A binder for this site on the wall-associated kinase 3-like protein of Zymobacter palmae faces a mixed chemical problem. Exposed strands carry greasy side chains among small polar ones, and the surrounding loops are rich in acids. Covering such a surface displaces water, so polar groups that become buried need new partners.

The target sequence is: MQDIHRFEATSVSCFSENGVDIIGLSDDDQEPEHFVVLMQMREDGIPGEQSIEMQTEATGRPVTEGFTAVRLARHHMEVALTEKWQELLGYGTIEVTLPERHEHQLLAQYLHLCLDNTAIELTIDN

The starting design, a helical minibinder of 84 residues, is: DREKFLRFFHRAYRRARELVDAGASREEIRAAFYEFVAELRERDPEFFAFLALEGDTPERTTERLWFRLLVFLREYEKRRRRRQ

Here is the predicted structure of the unmutated complex.
């Protein structure tokens, strides 16, 4: 059983700015201690050639090749880390509990937008 | 260092929230943040380099940090409006 880093998100943010698609989950809107930010910074409209970046409190910086899969369920989101980052951080999965009320459909839409034409496996449960 | 990033980010975000409360425009907040990062780059160039992705200019690195700040700042602004 691989180790799991769990936190409860009170903030789920999905937006686009200057052609960049952004998903952010965090445990506090003022003094976050745990968070996951995914960013797709497309290059000149060429899909599939963009790396997907991730940053968490534990990576300390943005990283490419940080994760291999995302699973979205009704009440949580799981991010499966690459072997490299599992070795560095000591856990292989980040499991984020979603707030009872959040824009679930928008989060699912943004996961598709961010991960389209990447090697990342996306699974969205009912 | 992870702790060093969190201290930097919490300071930057606290300053951004103070500007929101004072009625600053988004552009004013962005400019203040860019200035804050420029000060970090001057004072601690090794840490600034640690934050950069391979091939990024300093401007691009700052822009990526700004987008991350927006993740939190947008939620703060939304919750603040609901209280108003």

Nothing here is measured at the bench: all structures and all effects on binding are computed. Each mutant is compared with the template, the best design up to that point. Edits always refer to the binder.

## Mutant 1: Glu75

The edit p.Glu75Met replaces an acid in the fourth helix that rests against target Ser13. In this variant, the predicted interaction with the target is weakened, so the template stays. Methionine spreads over the target strands from Ser11 to Ser13 and from Gly24 to Ser26. Touching more surface need not help, perhaps because a nonpolar chain offers little to serine hydroxyls.

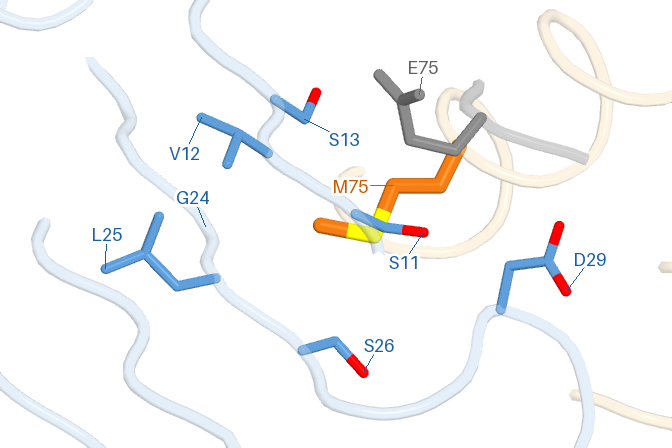
The edit p.Glu75Met near target Ser11, Ser13 and Ser26, with the old side chain gray, the new one orange and target residues blue. Each close-up shows one of several predicted models, with close polar atoms joined by dashes; the description keeps to bonds found in a majority of the models.

## Mutant 2: Phe72 and Arg79

Both p.Phe72Thr and p.Arg79Asn alter the fourth helix. Phe72 lies against target Ser26, Pro32 and Phe35, while Arg79 forms a salt bridge with target Asp29 and a hydrogen bond to the backbone of target Thr10. The pair renders the modelled binder less sticky and is dropped. Threonine reaches only target Gln30, and asparagine only hydrogen-bonds to target Asp29. Losing either the ring or the charge could be responsible.

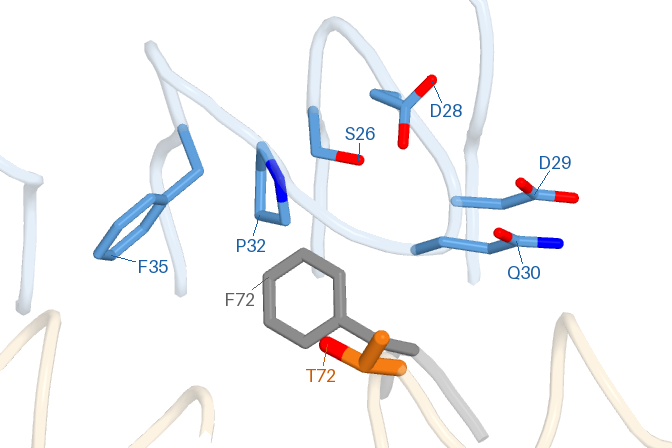
The edit p.Phe72Thr near target Ser26, Gln30, Pro32 and Phe35.

## Mutant 3: Arg79

With p.Arg79Lys, another base replaces the arginine linking target Thr10 and Asp29. Binding is predicted to be essentially unchanged, and the template stands. Lysine keeps the salt bridge but loses the backbone hydrogen bond, suggesting that charge matters more here than arginine's particular shape.

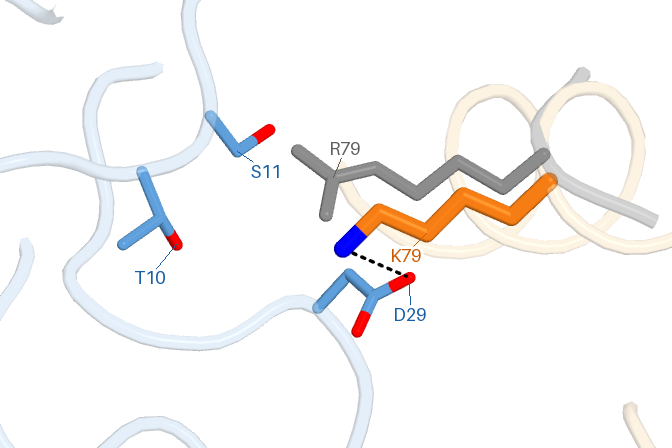
The edit p.Arg79Lys near target Thr10, Ser11 and Asp29.

## Mutant 4: Phe5 and Glu75

Here p.Phe5Leu removes a first-helix ring that touches target Gln55 and Gly60, and p.Glu75Leu removes the acid beside target Ser13. Modelled in complex, the mutant seems a weaker binder and is set aside. Leu5 retains only target Gly60, while Leu75 meets target Ser11, Ser13 and Asp29. Binder His10 and Arg17 also lose their hydrogen bonds to the target backbone, so the cost may be spread across the interface.

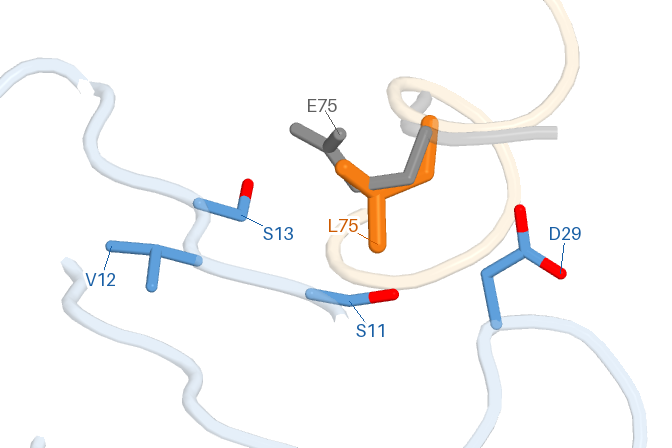
The edit p.Glu75Leu near target Ser11, Ser13 and Asp29.

## Mutant 5: Arg2 and Arg17

The edits p.Arg2His and p.Arg17Phe fall in the first helix. Arg2 grazes target Glu57 and Ala58, and Arg17 hydrogen-bonds to the backbone of target Gln30. Of the two designs, the template is by far the better predicted binder. His2 gains a hydrogen bond to the target's Glu57 backbone, but Phe17 cannot donate one, and binder Tyr13 loses hold of target Asp29 and Gln30. Disturbing that loop is a plausible cause, though the edits are not separated.

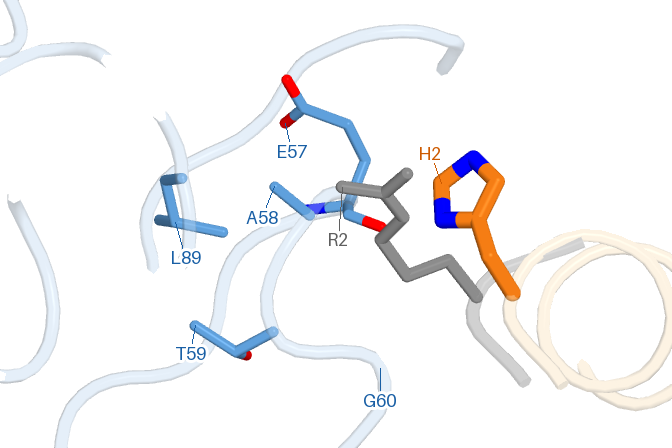
The edit p.Arg2His near target Glu57, Ala58 and Thr59.

## Mutant 6: Leu6

The edit p.Leu6Met changes a first-helix residue that only brushes target Pro32, Phe35 and Glu57. The predicted interaction is strengthened, and this mutant becomes the template. Methionine settles against target Phe35 and Glu57, and binder Tyr76 now touches target Gln30. The longer, flexible chain probably spans a gap that branched leucine leaves open.

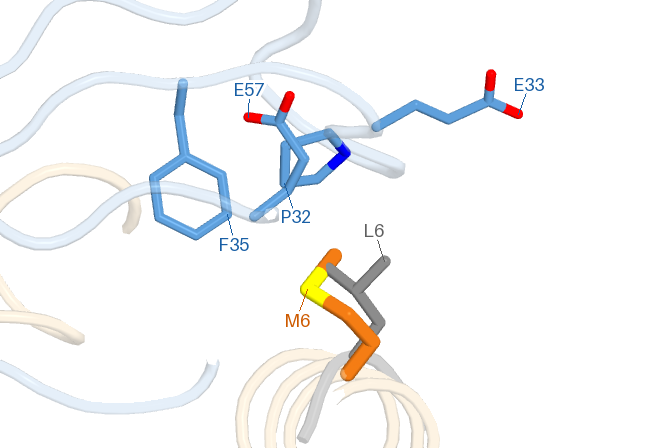
The edit p.Leu6Met near target Pro32, Phe35 and Glu57.

## Mutant 7: Phe67

In the fourth helix, p.Phe67Leu shrinks a residue lying on target Glu17, Val20, Ile22, Met39 and Met41. The edit makes the modelled binder stickier and is carried forward. Leucine keeps these partners except Met41, and binder Glu63 gains a hydrogen bond to target Asn18. A smaller hydrophobic side chain may let the helix sit more comfortably on the strands.

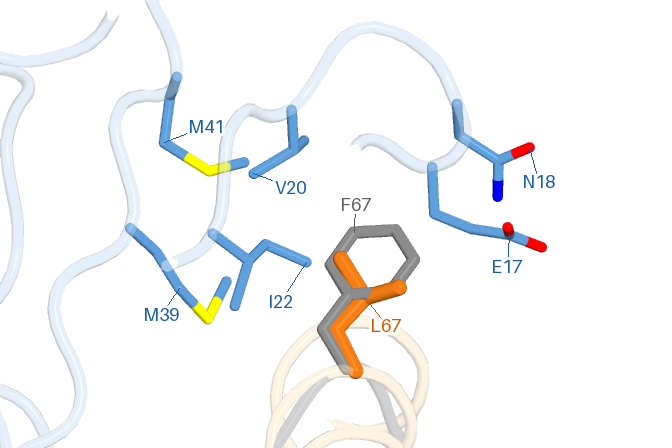
The edit p.Phe67Leu near target Val20, Ile22, Met39 and Met41.

## Mutant 8: Arg82

The edit p.Arg82Glu reverses a charge near the binder's C-terminus, at a residue with no lasting target contact. The computation predicts about the same binding, so the template is retained. Glutamate finds no partner either, and is presumably too distant for the target's acids to matter.

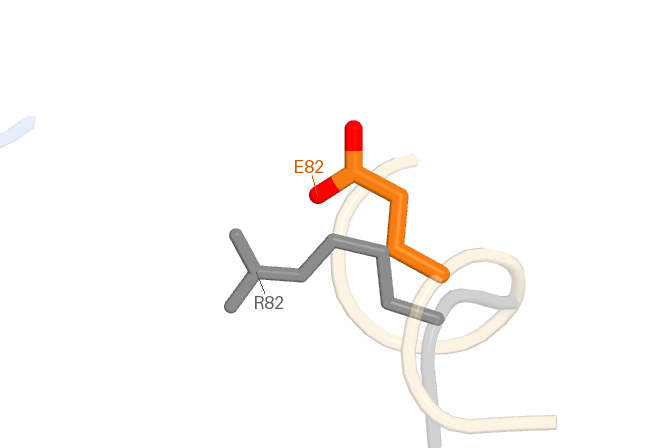
The edit p.Arg82Glu, with no target residue close enough to draw.

## Mutant 9: Phe9 and Leu70

This mutant combines p.Phe9Asp in the first helix with p.Leu70Val in the fourth. Phe9 touches target Pro32, and Leu70 covers target Phe15 and Glu17. The modelled result looks a much weaker binder and is discarded. Aspartate makes no stable contact, and valine reaches only target Phe15. Both edits remove nonpolar surface and one brings an acid toward an acidic loop, so several causes are possible.

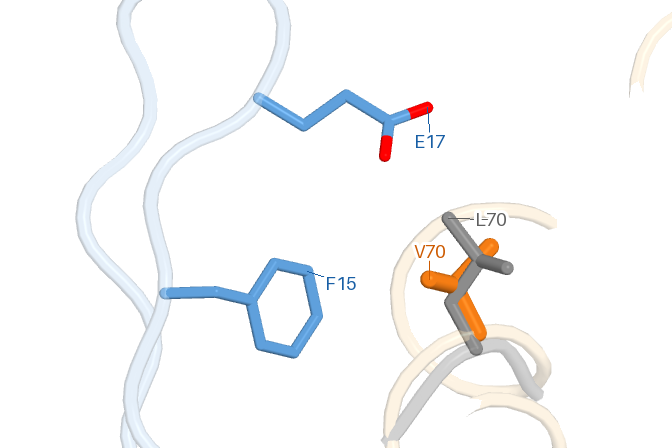
The edit p.Leu70Val near target Phe15 and Glu17.

## Mutant 10: Arg17

The edit p.Arg17Tyr replaces an arginine that, in this template, bonds to the target's Gln30 backbone and pairs with target Glu31. Between template and mutant, the prediction strongly favors the template. Tyrosine hydrogen-bonds to the backbone of target Asp29, but the salt bridge disappears and binder Tyr13 loses its own bond to that backbone. As with phenylalanine here, the ring may be displacing a useful neighbor.

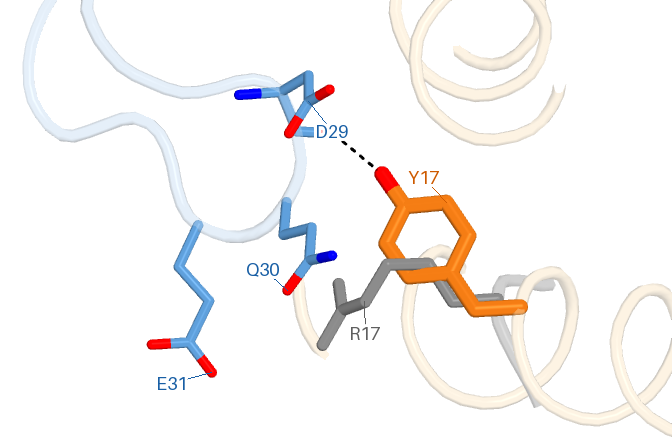
The edit p.Arg17Tyr near target Asp29, Gln30 and Glu31.

## Mutant 11: His10 and Arg79

Here p.His10Tyr changes a first-helix residue bonded to the backbone of target Pro32, while p.Arg79Lys again changes the partner of target Thr10 and Asp29. The computed interaction is weakened, and neither edit is kept. Tyr10 preserves the backbone bond, and Lys79 bonds to target Thr10 and Ser11, but both Lys79 and binder Arg17 lack their salt bridges. Since lysine alone was tolerated earlier, the bulkier tyrosine is the likelier cause.

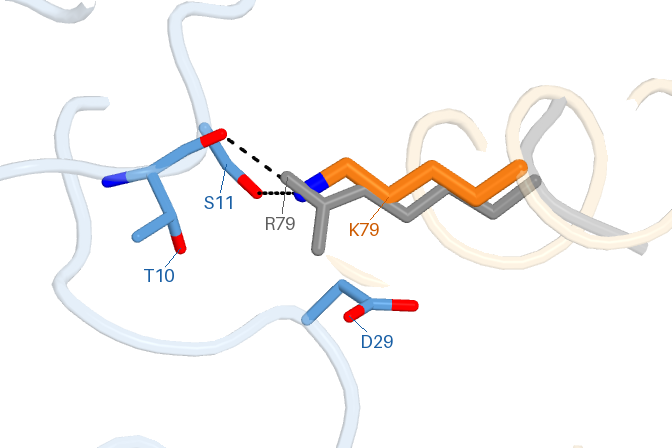
The edit p.Arg79Lys near target Thr10, Ser11 and Asp29.

## Mutant 12: Met6

The edit p.Met6Thr shortens the side chain lying against target Phe35 and Glu57. It leaves the modelled binder far less sticky, so methionine stays. Threonine has no persistent target contact, and binder Phe5, His10 and Tyr13 each lose an interaction. Taken with leucine, this suggests that reach at position 6 helps seat the first helix.

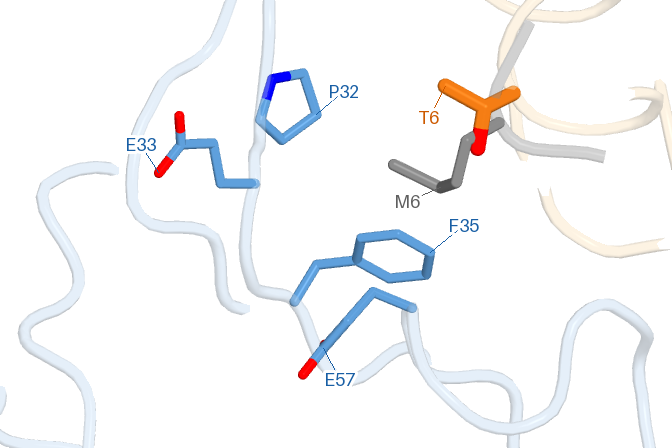
The edit p.Met6Thr near target Pro32, Phe35 and Glu57.

## Mutant 13: Arg2 and Phe72

With p.Arg2Met and p.Phe72Met, methionines replace the arginine beside target Ala58 and the ring on target Ser26, Pro32, Phe35 and Val37. The pair is predicted to weaken binding and is not adopted. Met2 shifts to target Thr59 and Gly60, Met72 merely skims the loop around target Gln30, and binder Met6 loses its partners. This hints again that position 72 needs its ring, although it never changes alone.

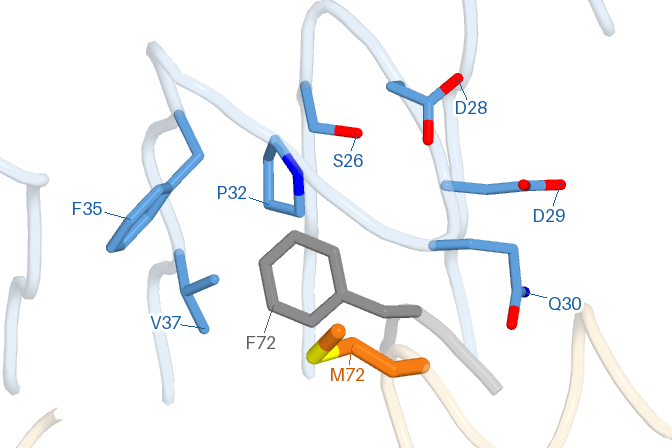
The edit p.Phe72Met near target Ser26, Pro32, Phe35 and Val37.

## Mutant 14: Arg68 and Arg79

The edit p.Arg68Leu accompanies p.Arg79Lys in the fourth helix. Arg68 pairs with target Glu53, hydrogen-bonds to target Gln55 and touches target Met39 and Pro62, while Arg79 holds target Thr10 and Asp29. In the modelled complex this seems a stronger binder, and both edits enter the template. Leu68 gives up the polar bonds and rests on target Val37 and Gln55, while Lys79 keeps its backbone bond and salt bridge. Lysine alone was neutral on an earlier template, so leucine probably supplies the gain, perhaps by sparing the cost of burying a charge.

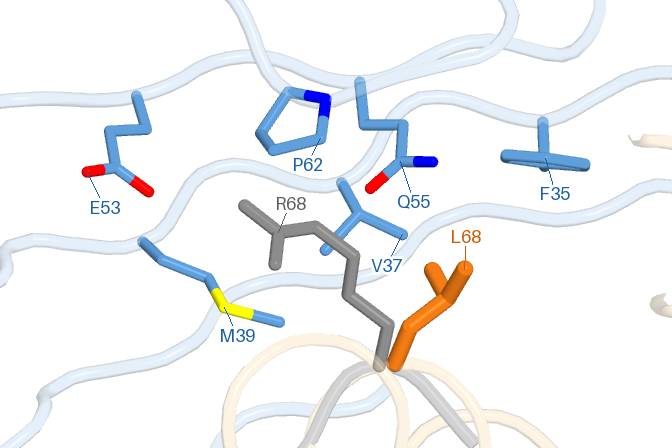
The edit p.Arg68Leu near target Val37, Met39, Glu53 and Gln55.

## Mutant 15: His10

The edit p.His10Arg replaces a histidine that now both leans on target Pro32 and bonds to its backbone. Neither design is clearly the better predicted binder, so histidine remains. Arginine loses the packing but keeps the hydrogen bond, which may be this position's main job.

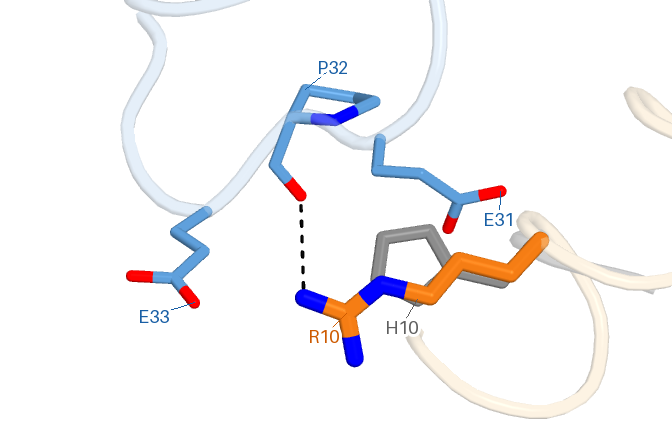
The edit p.His10Arg near target Glu31, Pro32 and Glu33.

## Mutant 16: Glu75

On the current template, p.Glu75Met again replaces the acid beside target Ser13. The predicted interaction is preserved, and the template is unchanged. Methionine covers the same strands as in mutant 1, and the contacts do not clearly explain why it is now tolerated. An edit's effect can depend on its background.

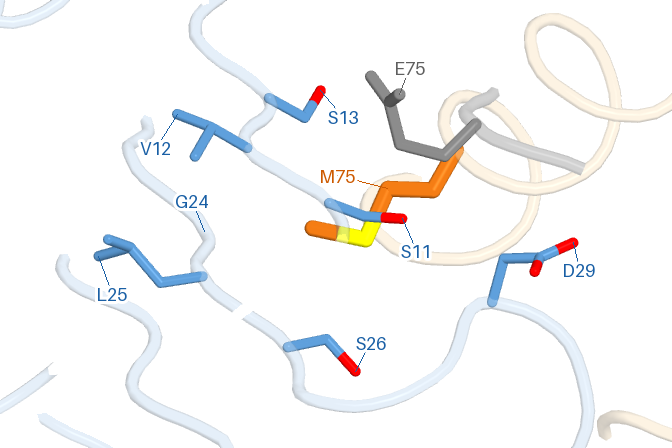
The edit p.Glu75Met near target Ser11, Ser13, Gly24 and Ser26.

## Mutant 17: Arg17 and Glu75

The edits p.Arg17Asn and p.Glu75Asp shorten the residues that meet target Gln30 and Glu31, and target Ser13, respectively. Together they make the modelled binder less sticky and are rejected. Asp75 hydrogen-bonds to target Ser11, but Asn17 scarcely reaches target Gln30, and binder Tyr13 lets go of target Asp29. The recurring loss at Tyr13 suggests that arginine supports it, though aspartate may share the blame.

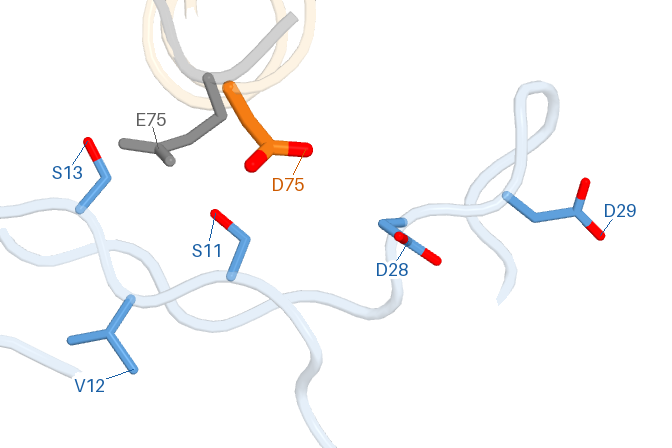
The edit p.Glu75Asp near target Ser11, Ser13 and Asp29.

## Mutant 18: Arg74

The edit p.Arg74Lys swaps bases at a fourth-helix position lying against target Phe15. It is predicted to leave binding about the same and is not taken up. Lysine touches the same ring, so either long, positive side chain apparently serves.

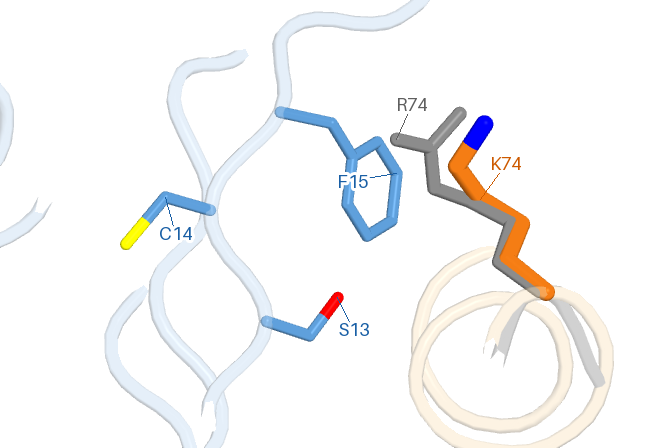
The edit p.Arg74Lys near target Ser13, Cys14 and Phe15.

## Mutant 19: His10 and Arg26

Here p.His10Arg, at the contact with target Pro32, joins p.Arg26Gln, at a second-helix residue without a regular target partner. The modelled mutant seems no different as a binder, and the template holds. Arg10 again keeps the backbone bond, and Gln26 only grazes target Glu17, consistent with a peripheral role.

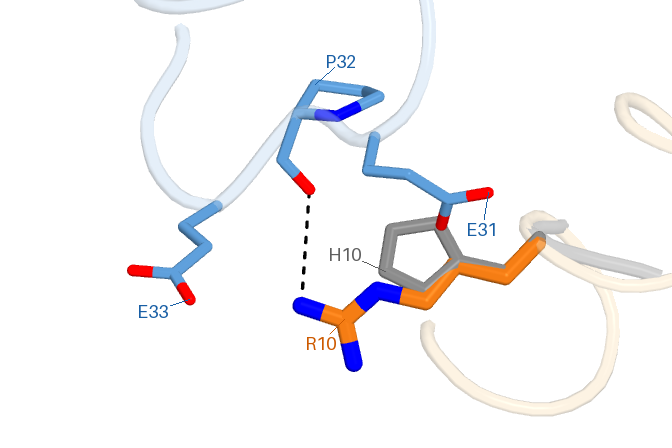
The edit p.His10Arg near target Glu31, Pro32 and Glu33.

## What this target asks of a binder

The best design is mutant 14, carrying p.Leu6Met, p.Phe67Leu, p.Arg68Leu and p.Arg79Lys. It is predicted to bind far better than the starting design, with a confidently modelled interface.

Its sequence is: DREKFMRFFHRAYRRARELVDAGASREEIRAAFYEFVAELRERDPEFFAFLALEGDTPERTTERLWLLLLVFLREYEKKRRRRQ

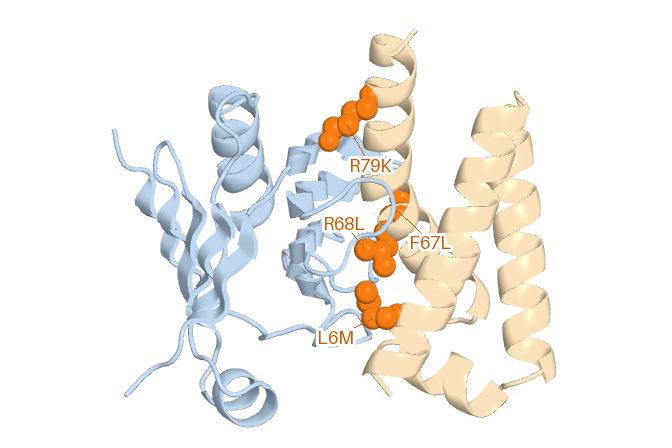
The final complex, with the target pale blue, the binder pale orange and side chains that differ from the start as orange spheres.

The predictions favor a nonpolar face on the binder's fourth helix, with Leu67, Leu68, Leu70 and Val71 covering target Phe15, Val20, Ile22, Val37 and Met39. Fit appears to count for more than bulk at position 67, and leucine probably suits position 68 better than arginine. Around target Pro32 and Phe35, the models prefer methionine's reach at binder position 6 and, on evidence from paired edits, rings at 9 and 72.

At the target's acidic loop, the predictions favor positive charge and hydrogen bonds to the backbone: binder Arg17 supporting Tyr13, histidine or arginine at 10, and lysine or arginine at 79. They argue against aromatic or short replacements at 17, a short polar residue at 6, and probably tyrosine at 10. Extra nonpolar contact at binder position 75 brings no predicted gain.